# Side-chain swaps in a nanobody against ribosomal protein uL29

Our target was the bacterial large ribosomal subunit protein uL29.

Here is its sequence: MKLTAKELREFTDKELEQKLYELKEELFNLNFRKVTSHLEDTSVIKKTKKNIARVLTVMRERELEEVNSEKE

And here is the starting nanobody, numbered sequentially along its chain: QVQLVESGGGLVQAGDSLRLSCAASGRIFRIVATGWFRQALGKEREFVAVILEISGKTYYTDSVKGRFTISRDNAKNTVYLQMNSLKPEDTAVYYCARLSLDSRPKDTPVGSFDYWGQGTQVTVSS

The predicted pose of the binder on its target:
Amino acid sequence: MKLTAKELREFTDKELEQKLYELKEELFNLNFRKVTSHLEDTSVIKKTKKNIARVLTVMRERELEEVNSEKE
Amino acid sequence: QVQLVESGGGLVQAGDSLRLSCAASGRIFRIVATGWFRQALGKEREFVAVILEISGKTYYTDSVKGRFTISRDNAKNTVYLQMNSLKPEDTAVYYCARLSLDSRPKDTPVGSFDYWGQGTQVTVSS
């Protein structure tokens, strides 16, 4: 499943954190299935890694916004 | 700063058991997984066992399935690896590692873990 940055920016901080846990646990499961030859289509691993990166990007954007809003 | 400290290694004979412990020097938040990896002399570090923080699901490499058990004690912030029916092929330095929520994905499972201990030697004589 592809997650867009637009959709993720509508998540609360808690929802982003929960999504990130879910994606990272799923990535570990997919890697395990690959090693045991129970995963025929490995493109889902790449998609999951990209979704993780997108969530991290949105979380970082919010950290930068918090720093800027605390000035002045 | 959080440090991971492994203990429980040593020299044993084939068929013996050992229990490895991994403790953190402080409370660690936002951890997705804790795992055990091992590196034999002249070999690359390999996955042994992992326990996932939220689901509690466990994973093992095939060569240790049925012999090794990973568990955790959240009150003590400690993860264990019970190693039964040890074989000379299990000889290695064993590392505890943790996967943080903030780490970016890497190309290898080993590279995804971002907190590592110093390692504890396990030697199994025939």
């Amino acid at each position: 499943m592809k997650l867009t940055a637009k959709e993720l920016r509508e998540f609360t901080d808690k929802e982003l954190e929960q999504k990130l846990y879910e994606l990272k646990e799923e990535l570990f499961n997919l890697n395990f299935r690959k090693v045991t030859s129970h995963l025929e289509d490995t493109s889902v691993i790449k998609k999951t890694k990209k979704n993780i990166a997108r969530v991290l990007t949105v979380m970082r954007e919010r950290e930068l916004e918090e720093v800027n809003s605390e000035k002045e | 700063q959080v440090q991971l400290v492994e203990s429980g290694g040593g020299l044993v004979q084939a068929g013996d058991s050992l229990r490895l412990s991994c403790a953190a020097s402080g409370r660690i938040f936002r951890i997705v997984a804790t795992g055990w990896f091992r590196q034999a002399l002249g070999k690359e570090r390999e996955f042994v066992a992992v326990i996932l923080e939220i689901s509690g699901k466990t994973y093992y490499t095939d060569s240790v399935k049925g012999r090794f058990t990973i568990s955790r004690d959240n009150a003590k912030n400690t993860v264990y690896l019970q190693m039964n029916s040890l074989k000379p092929e299990d000889t290695a330095v064993y590392y505890c590692a943790r996967l943080s929520l903030d780490s970016r994905p890497k190309d290898t499972p080993v590279g995804s873990f971002d907190y590592w201990g110093q390692g504890t030697q396990v030697t199994v004589s025939s």

Every structure and outcome you will meet came from computer prediction, and none was measured.

## Trial 1: Ser55 to Asp, Tyr59 to Phe, Ser103 to Gly

Once Ser55 to Asp, Tyr59 to Phe and Ser103 to Gly were introduced, the nanobody became a weaker binder in the prediction. In its CDR2 loop, Ser55 had hydrogen-bonded to the target's Glu25, and Tyr59 had rested against Phe28, Asn29 and Phe32. In CDR3, Ser103 had hydrogen-bonded to the target's Lys24. The variant could not be placed reliably, so we had no new contacts to read. An aspartate beside Glu25 might have been repelled, but no single swap could be blamed.

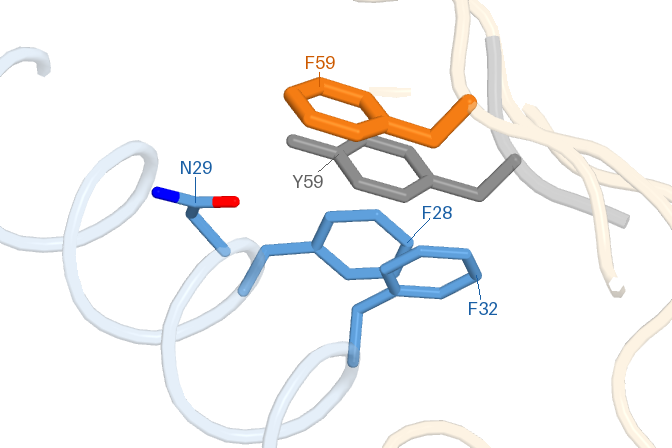
Tyr59 to Phe, with the old side chain in gray, the new one in orange, and the target's Phe28, Asn29 and Phe32 in blue. Here and below, any dashes link polar atoms that lie close in one sampled model; some don't hold up in repeat predictions, and the text doesn't count them.

## Trial 2: Ser55 to His

Relative to the running best, still our starting design, Ser55 to His made the predicted interaction weaker. Again no trustworthy binding position emerged. Serine had reached the target's Glu25 with both backbone and side chain, and perhaps that close approach left too little room for a histidine ring.

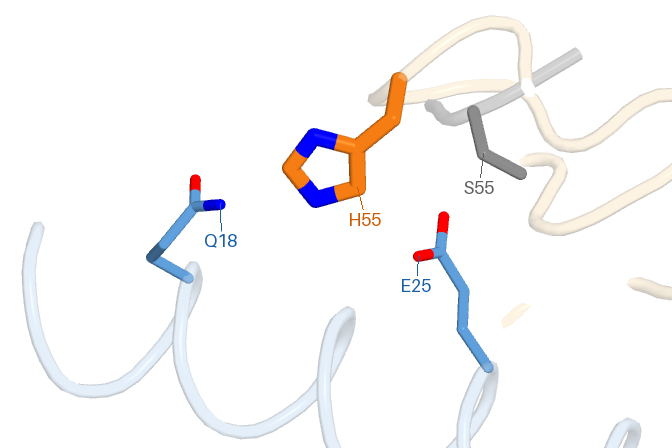
Ser55 to His, with the target's Gln18 and Glu25.

## Trial 3: Ile54 to Met, Ser55 to Ala, Asp102 to Val

Ile54 to Met, Ser55 to Ala and Asp102 to Val yielded a binder predicted to grip about as firmly as the running best. Met54 kept isoleucine's contacts with the target's Tyr21 and Glu25 and extended to Gln18. In CDR3, Val102 settled against the target's Leu56, which aspartate had only grazed. Ala55 kept the backbone hydrogen bond to Glu25 but had no hydroxyl to offer. Small size may therefore have mattered more there than the hydroxyl, though the other swaps could have masked a loss. We kept the starting design.

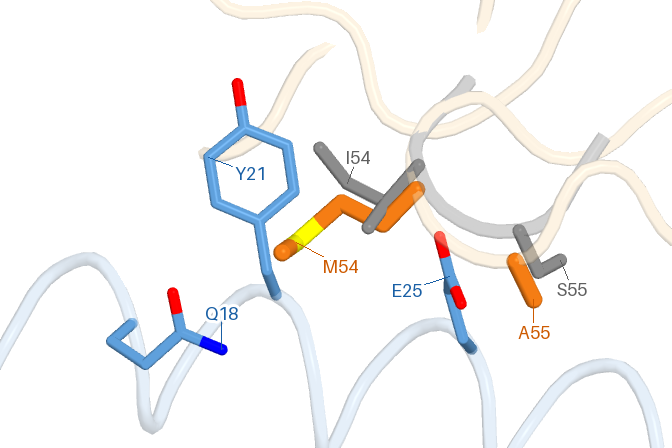
Ile54 to Met and Ser55 to Ala, with the target's Gln18, Tyr21 and Glu25.

## Trial 4: Val32 to Ser

With Val32 to Ser in place, the modelled binding became neither tighter nor weaker. This CDR1 valine had leaned on the target's Tyr21 and Lys24, while the smaller serine reached only Tyr21. Its contact with Lys24 apparently counted for little, and valine stayed.

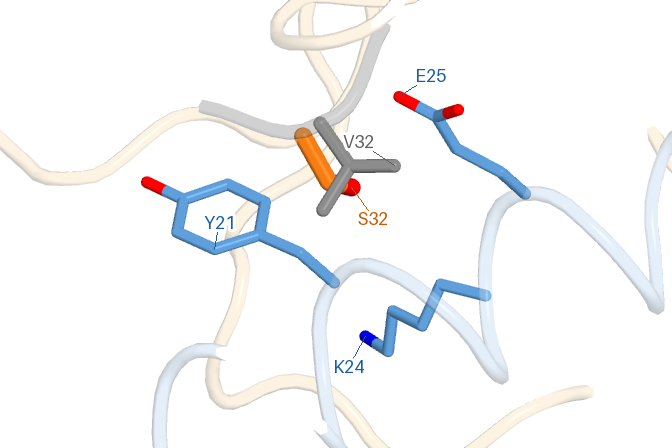
Val32 to Ser, with the target's Tyr21, Lys24 and Glu25.

## Trial 5: Ile31 to Tyr, Leu52 to Phe, Lys57 to Arg

Relative to the running best, Ile31 to Tyr, Leu52 to Phe and Lys57 to Arg made the predicted interaction stronger. In CDR2, Lys57 had only brushed the target's Asn29, whereas Arg57 formed a salt bridge with Glu25. Phe52 lay against Glu25 and Phe28, as leucine had, but now offered an aromatic ring. Tyr31 in CDR1, like isoleucine, hardly reached the target's Tyr21.

Elsewhere, the binder's Asp107 gained a backbone hydrogen bond to Lys34. Its Ile54 and Ser55 lost their backbone bonds to Glu25, and its Tyr59 left Asn29. The salt bridge was a tempting explanation, but the swaps were never separated. All three went into the new running best.

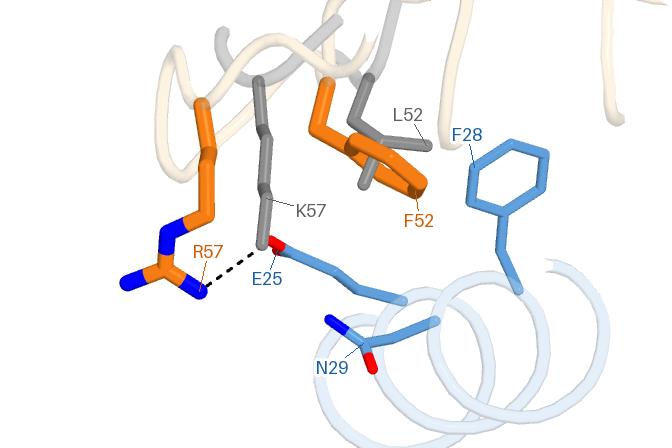
Leu52 to Phe and Lys57 to Arg, with the target's Glu25, Phe28 and Asn29.

## Trial 6: Lys106 to Ser

Lys106 to Ser yielded a binder expected to hold the target about as firmly as the running best did. This CDR3 residue hydrogen-bonded to the target's Asn31 through its backbone, and serine did the same, which probably explained the indifference. Lysine was retained.

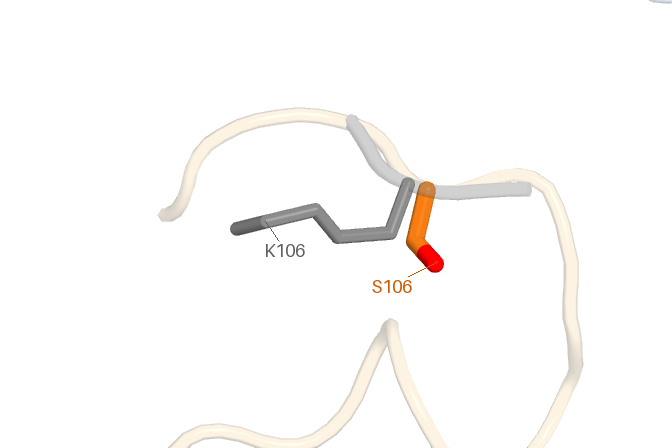
A close-up of Lys106 to Ser.

## Trial 7: Val50 to Gly

Once Val50 to Gly was introduced, the nanobody was predicted to bind neither more nor less tightly. The CDR2 valine had sat against the target's Phe28, and glycine made no lasting contact. The binder's Asp107 also lost its bond to Lys34. You might have expected a penalty, and the contacts did not explain its absence. The swap was set aside.

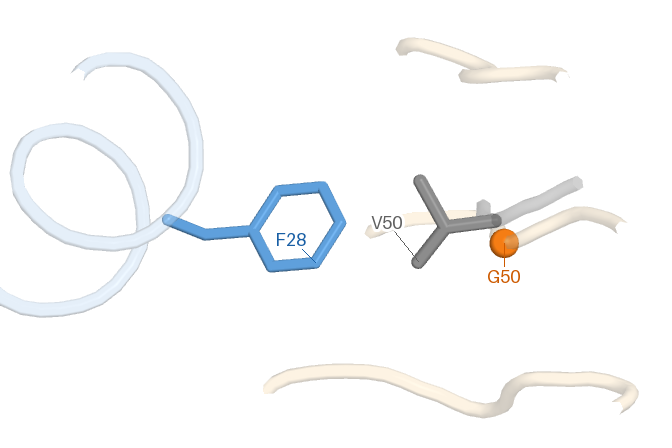
Val50 to Gly, with the target's Phe28.

## Trial 8: Arg30 to Tyr, Ile54 to Tyr, Leu101 to Phe

Against the running best, Arg30 to Tyr, Ile54 to Tyr and Leu101 to Phe made the computed interaction weaker. Arg30 in CDR1 had lain along the target's Glu17 and formed a salt bridge with it, while Tyr30 merely skimmed Tyr21. Tyr54 stayed on Tyr21 and added packing and a hydrogen bond with Gln18. In CDR3, Phe101 kept leucine's contacts with Glu17, Leu20, Tyr21 and Lys24, and also reached Met59.

So new contacts did not guarantee a better result. Losing the charge pair may have outweighed them, though the larger rings could also have fitted poorly. None of these swaps was kept.

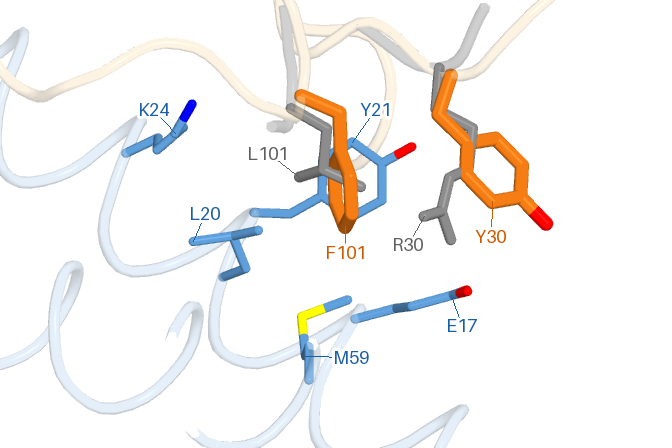
Leu101 to Phe and Arg30 to Tyr, with the target's Glu17, Leu20, Tyr21, Lys24 and Met59.

## Trial 9: Arg30 to Gly, Tyr31 to Asp, Leu101 to Gly

Arg30 to Gly, Tyr31 to Asp and Leu101 to Gly yielded a binder predicted to grip less firmly than the running best. No dependable arrangement of the complex emerged. The glycines removed the binder's charged partner for Glu17 and its hydrophobic cover over Leu20 and Tyr21, while Asp31 added negative charge at the fringe. Any of these could have contributed, and all were dropped.

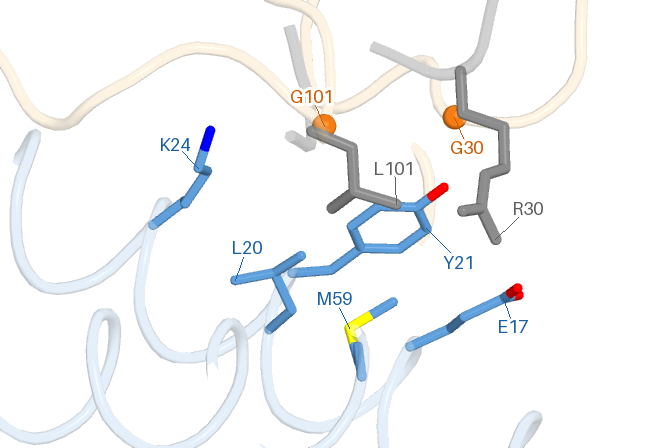
Leu101 to Gly and Arg30 to Gly, with the target's Glu17, Leu20, Tyr21, Lys24 and Met59.

## Trial 10: Val32 to Thr, Ser103 to Asn, Arg104 to Phe

Once Val32 to Thr, Ser103 to Asn and Arg104 to Phe came in, predicted binding became weaker. Thr32 kept the target's Tyr21 but let go of Lys24, a change we had seen tolerated with serine. Asn103 kept the backbone hydrogen bond to Lys24 but lost the side-chain one. Phe104 nestled against Ala53 and Leu56, which arginine had scarcely reached.

The effects spread along the binder. Pro105 gained contact with the target's Leu27, but Arg30 stopped packing against Glu17, and Lys106 and Asp107 lost their backbone bonds to Asn31 and Lys34. CDR3 may have shifted, though we could not say which swap was responsible. The running best stood.

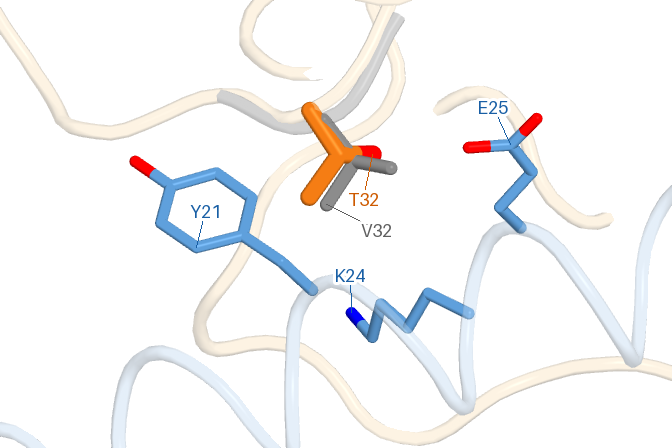
Val32 to Thr, with the target's Tyr21, Lys24 and Glu25.

## Trial 11: Ser112 to Gly

Relative to the running best, Ser112 to Gly made the modelled interaction neither stronger nor weaker. This CDR3 serine had only a glancing contact with the target's Asn31, and glycine had no steady one. The binder's Asp107 again lost its bond to Lys34, suggesting that this bond was dispensable. Serine stayed.

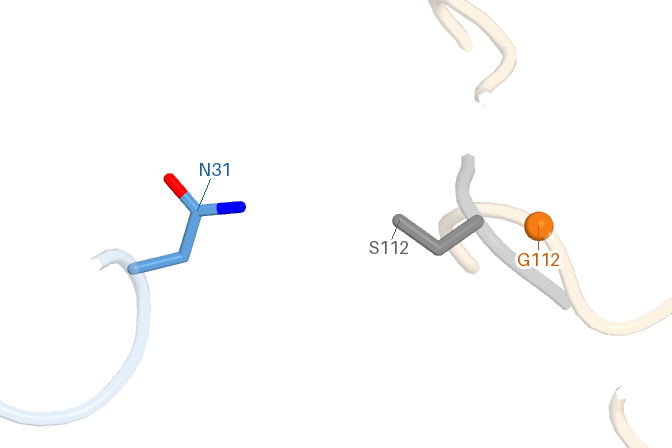
Ser112 to Gly, with the target's Asn31.

## Trial 12: Arg104 to Lys

Arg104 to Lys yielded a binder whose predicted grip roughly matched that of the running best. Arginine had only brushed the target's Ala53 and Leu56, and lysine kept the charge without settling on the target. There was probably little to lose, and the swap was not adopted.

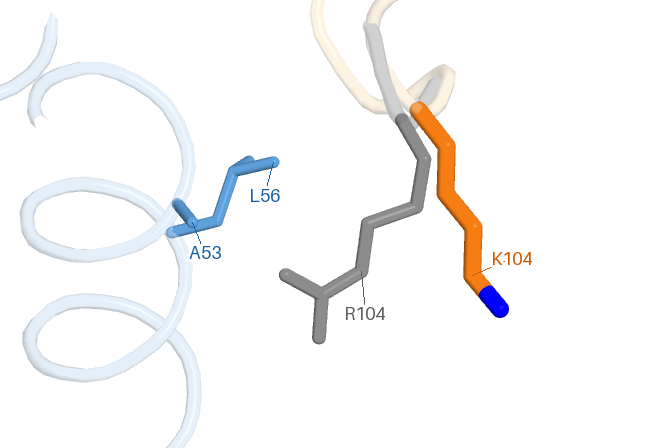
Arg104 to Lys, with the target's Ala53 and Leu56.

## Trial 13: Leu99 to Glu

Once Leu99 to Glu was introduced, the nanobody became a tighter binder in the prediction. Leucine, at the start of CDR3, had made no steady contact with the target. Glutamate formed a salt bridge with the target's Lys24, which was already hydrogen-bonded to the binder's loop. Because this swap came alone, we could credit it, and the likely reason was that it gave that lysine an opposite charge. Glu99 joined the running best.

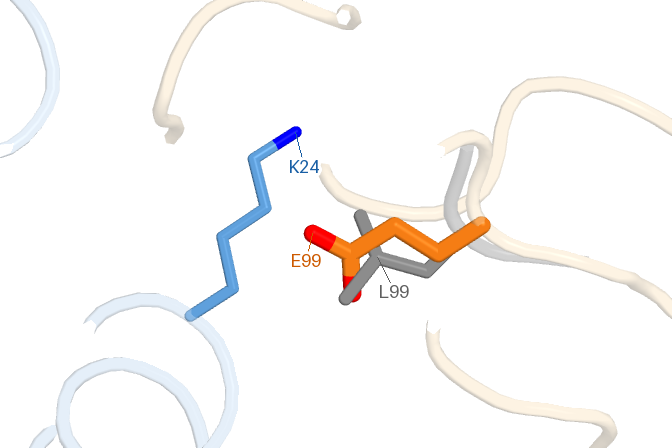
Leu99 to Glu, with the target's Lys24.

## Trial 14: Pro109 to Ile

Relative to the running best, Pro109 to Ile made the predicted interaction stronger. The CDR3 proline had rested on the target's Phe28 and Asn31. Isoleucine kept both and reached Phe32, while the binder's Asp107 came to lie against Lys49. A branched hydrophobic side chain plausibly covered the aromatic patch better, and removing proline's ring may also have let the loop adjust. Ile109 was carried forward.

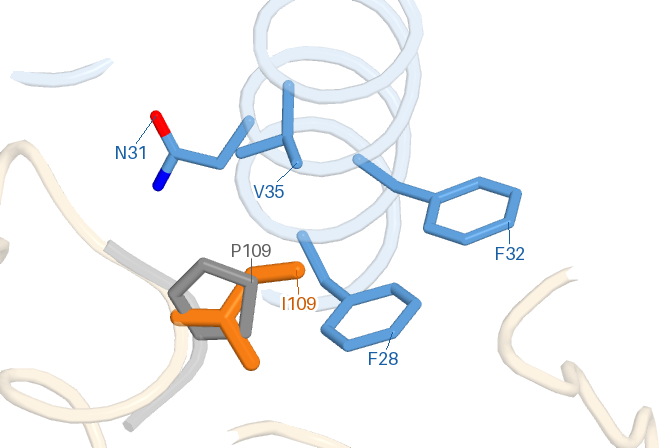
Pro109 to Ile, with the target's Phe28, Asn31, Phe32 and Val35.

## Trial 15: Lys106 to Ser

Lys106 to Ser, now tried with Glu99 and Ile109 present, yielded a binder predicted to grip about as firmly as the running best. The backbone hydrogen bond to the target's Asn31 survived once more, so the side chain again seemed secondary. Lysine remained.

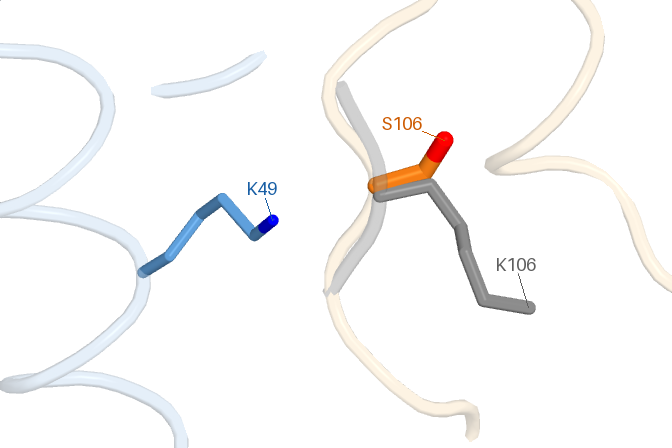
Lys106 to Ser, with the target's Lys49.

## Trial 16: Thr58 to Ile

With Thr58 to Ile in place, computed binding became neither tighter nor weaker. Neither residue at this CDR2 position held a contact with the target. Next door, the binder's Tyr59 traded its hydrogen bond to Glu25 for one to Asn29 and gained packing against Phe32. Those changes may have balanced out, and threonine stayed.

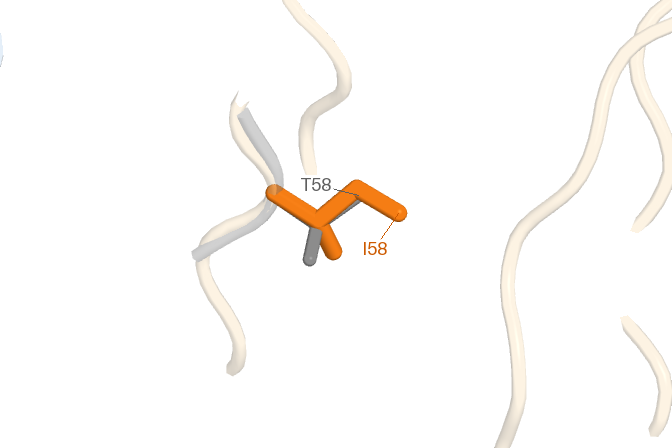
A close-up of Thr58 to Ile.

## Trial 17: Phe29 to Gly

Relative to the running best, Phe29 to Gly left the predicted interaction about as strong. This CDR1 position had no stable contact with the target before or after, which probably explained the result. The swap was not kept, and the comparison told us little about the ring's role in the nanobody's own fold.

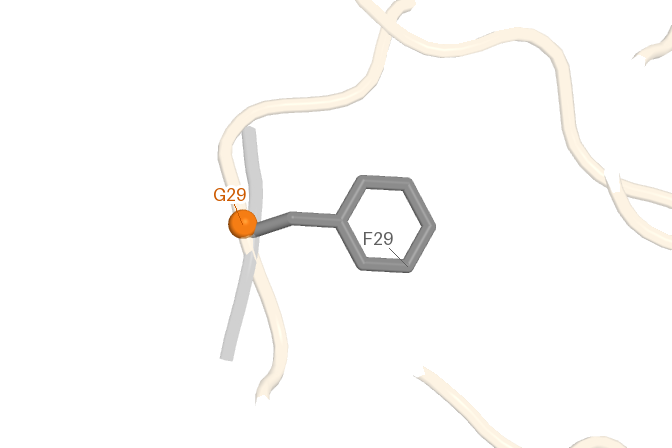
A close-up of Phe29 to Gly.

## What this target wants from a binder

The best design overall came from trial 14 and carried Ile31 to Tyr, Leu52 to Phe, Lys57 to Arg, Leu99 to Glu and Pro109 to Ile. It was predicted to bind far better than the start, although confidence in its modelled interface was moderate.

Here is its sequence: QVQLVESGGGLVQAGDSLRLSCAASGRIFRYVATGWFRQALGKEREFVAVIFEISGRTYYTDSVKGRFTISRDNAKNTVYLQMNSLKPEDTAVYYCARESLDSRPKDTIVGSFDYWGQGTQVTVSS

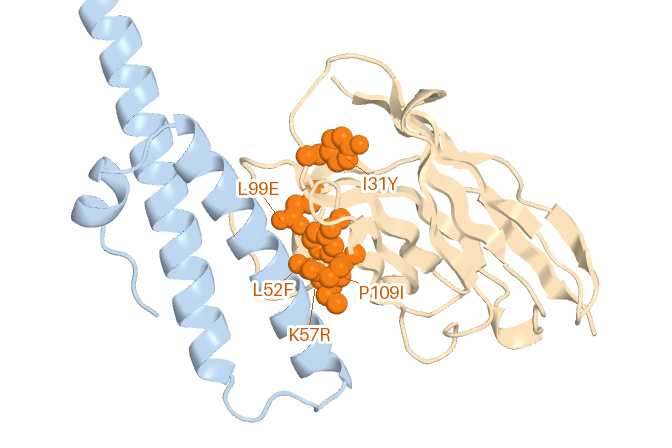
The whole final complex, with the target in pale blue, the binder in pale orange, and side chains that differ from the start as orange spheres.

So what did the predictions favor? First, they favored opposite charges along the target's helical surface. The binder's Glu99 paired with Lys24, Arg57 with Glu25, Arg30 with Glu17 and Asp107 with Lys49. Of these, only Glu99 was tested alone.

Second, they favored hydrophobic cover. The binder's Ile109 and framework Phe47 spanned the target's Phe28 and Phe32, with Phe52 and Tyr59 also on Phe28. Its Leu101 covered Leu20 and Tyr21, and its Ile54 also met Tyr21. Here Ile109 had the clearest evidence.

Third, they favored keeping small serines at binder positions 55 and 103, hydrogen-bonded to the target's Glu25 and Lys24. The swap most clearly to avoid was Ser55 to His. Combinations that replaced Arg30 and Leu101, or Ser103, also fared worse, though the blame could not be divided. The single swaps tried at binder positions 29, 32, 50, 58, 104, 106 and 112 changed little. The clearest predicted gains came from giving the target's Lys24 an acidic partner and covering its aromatic patch more fully.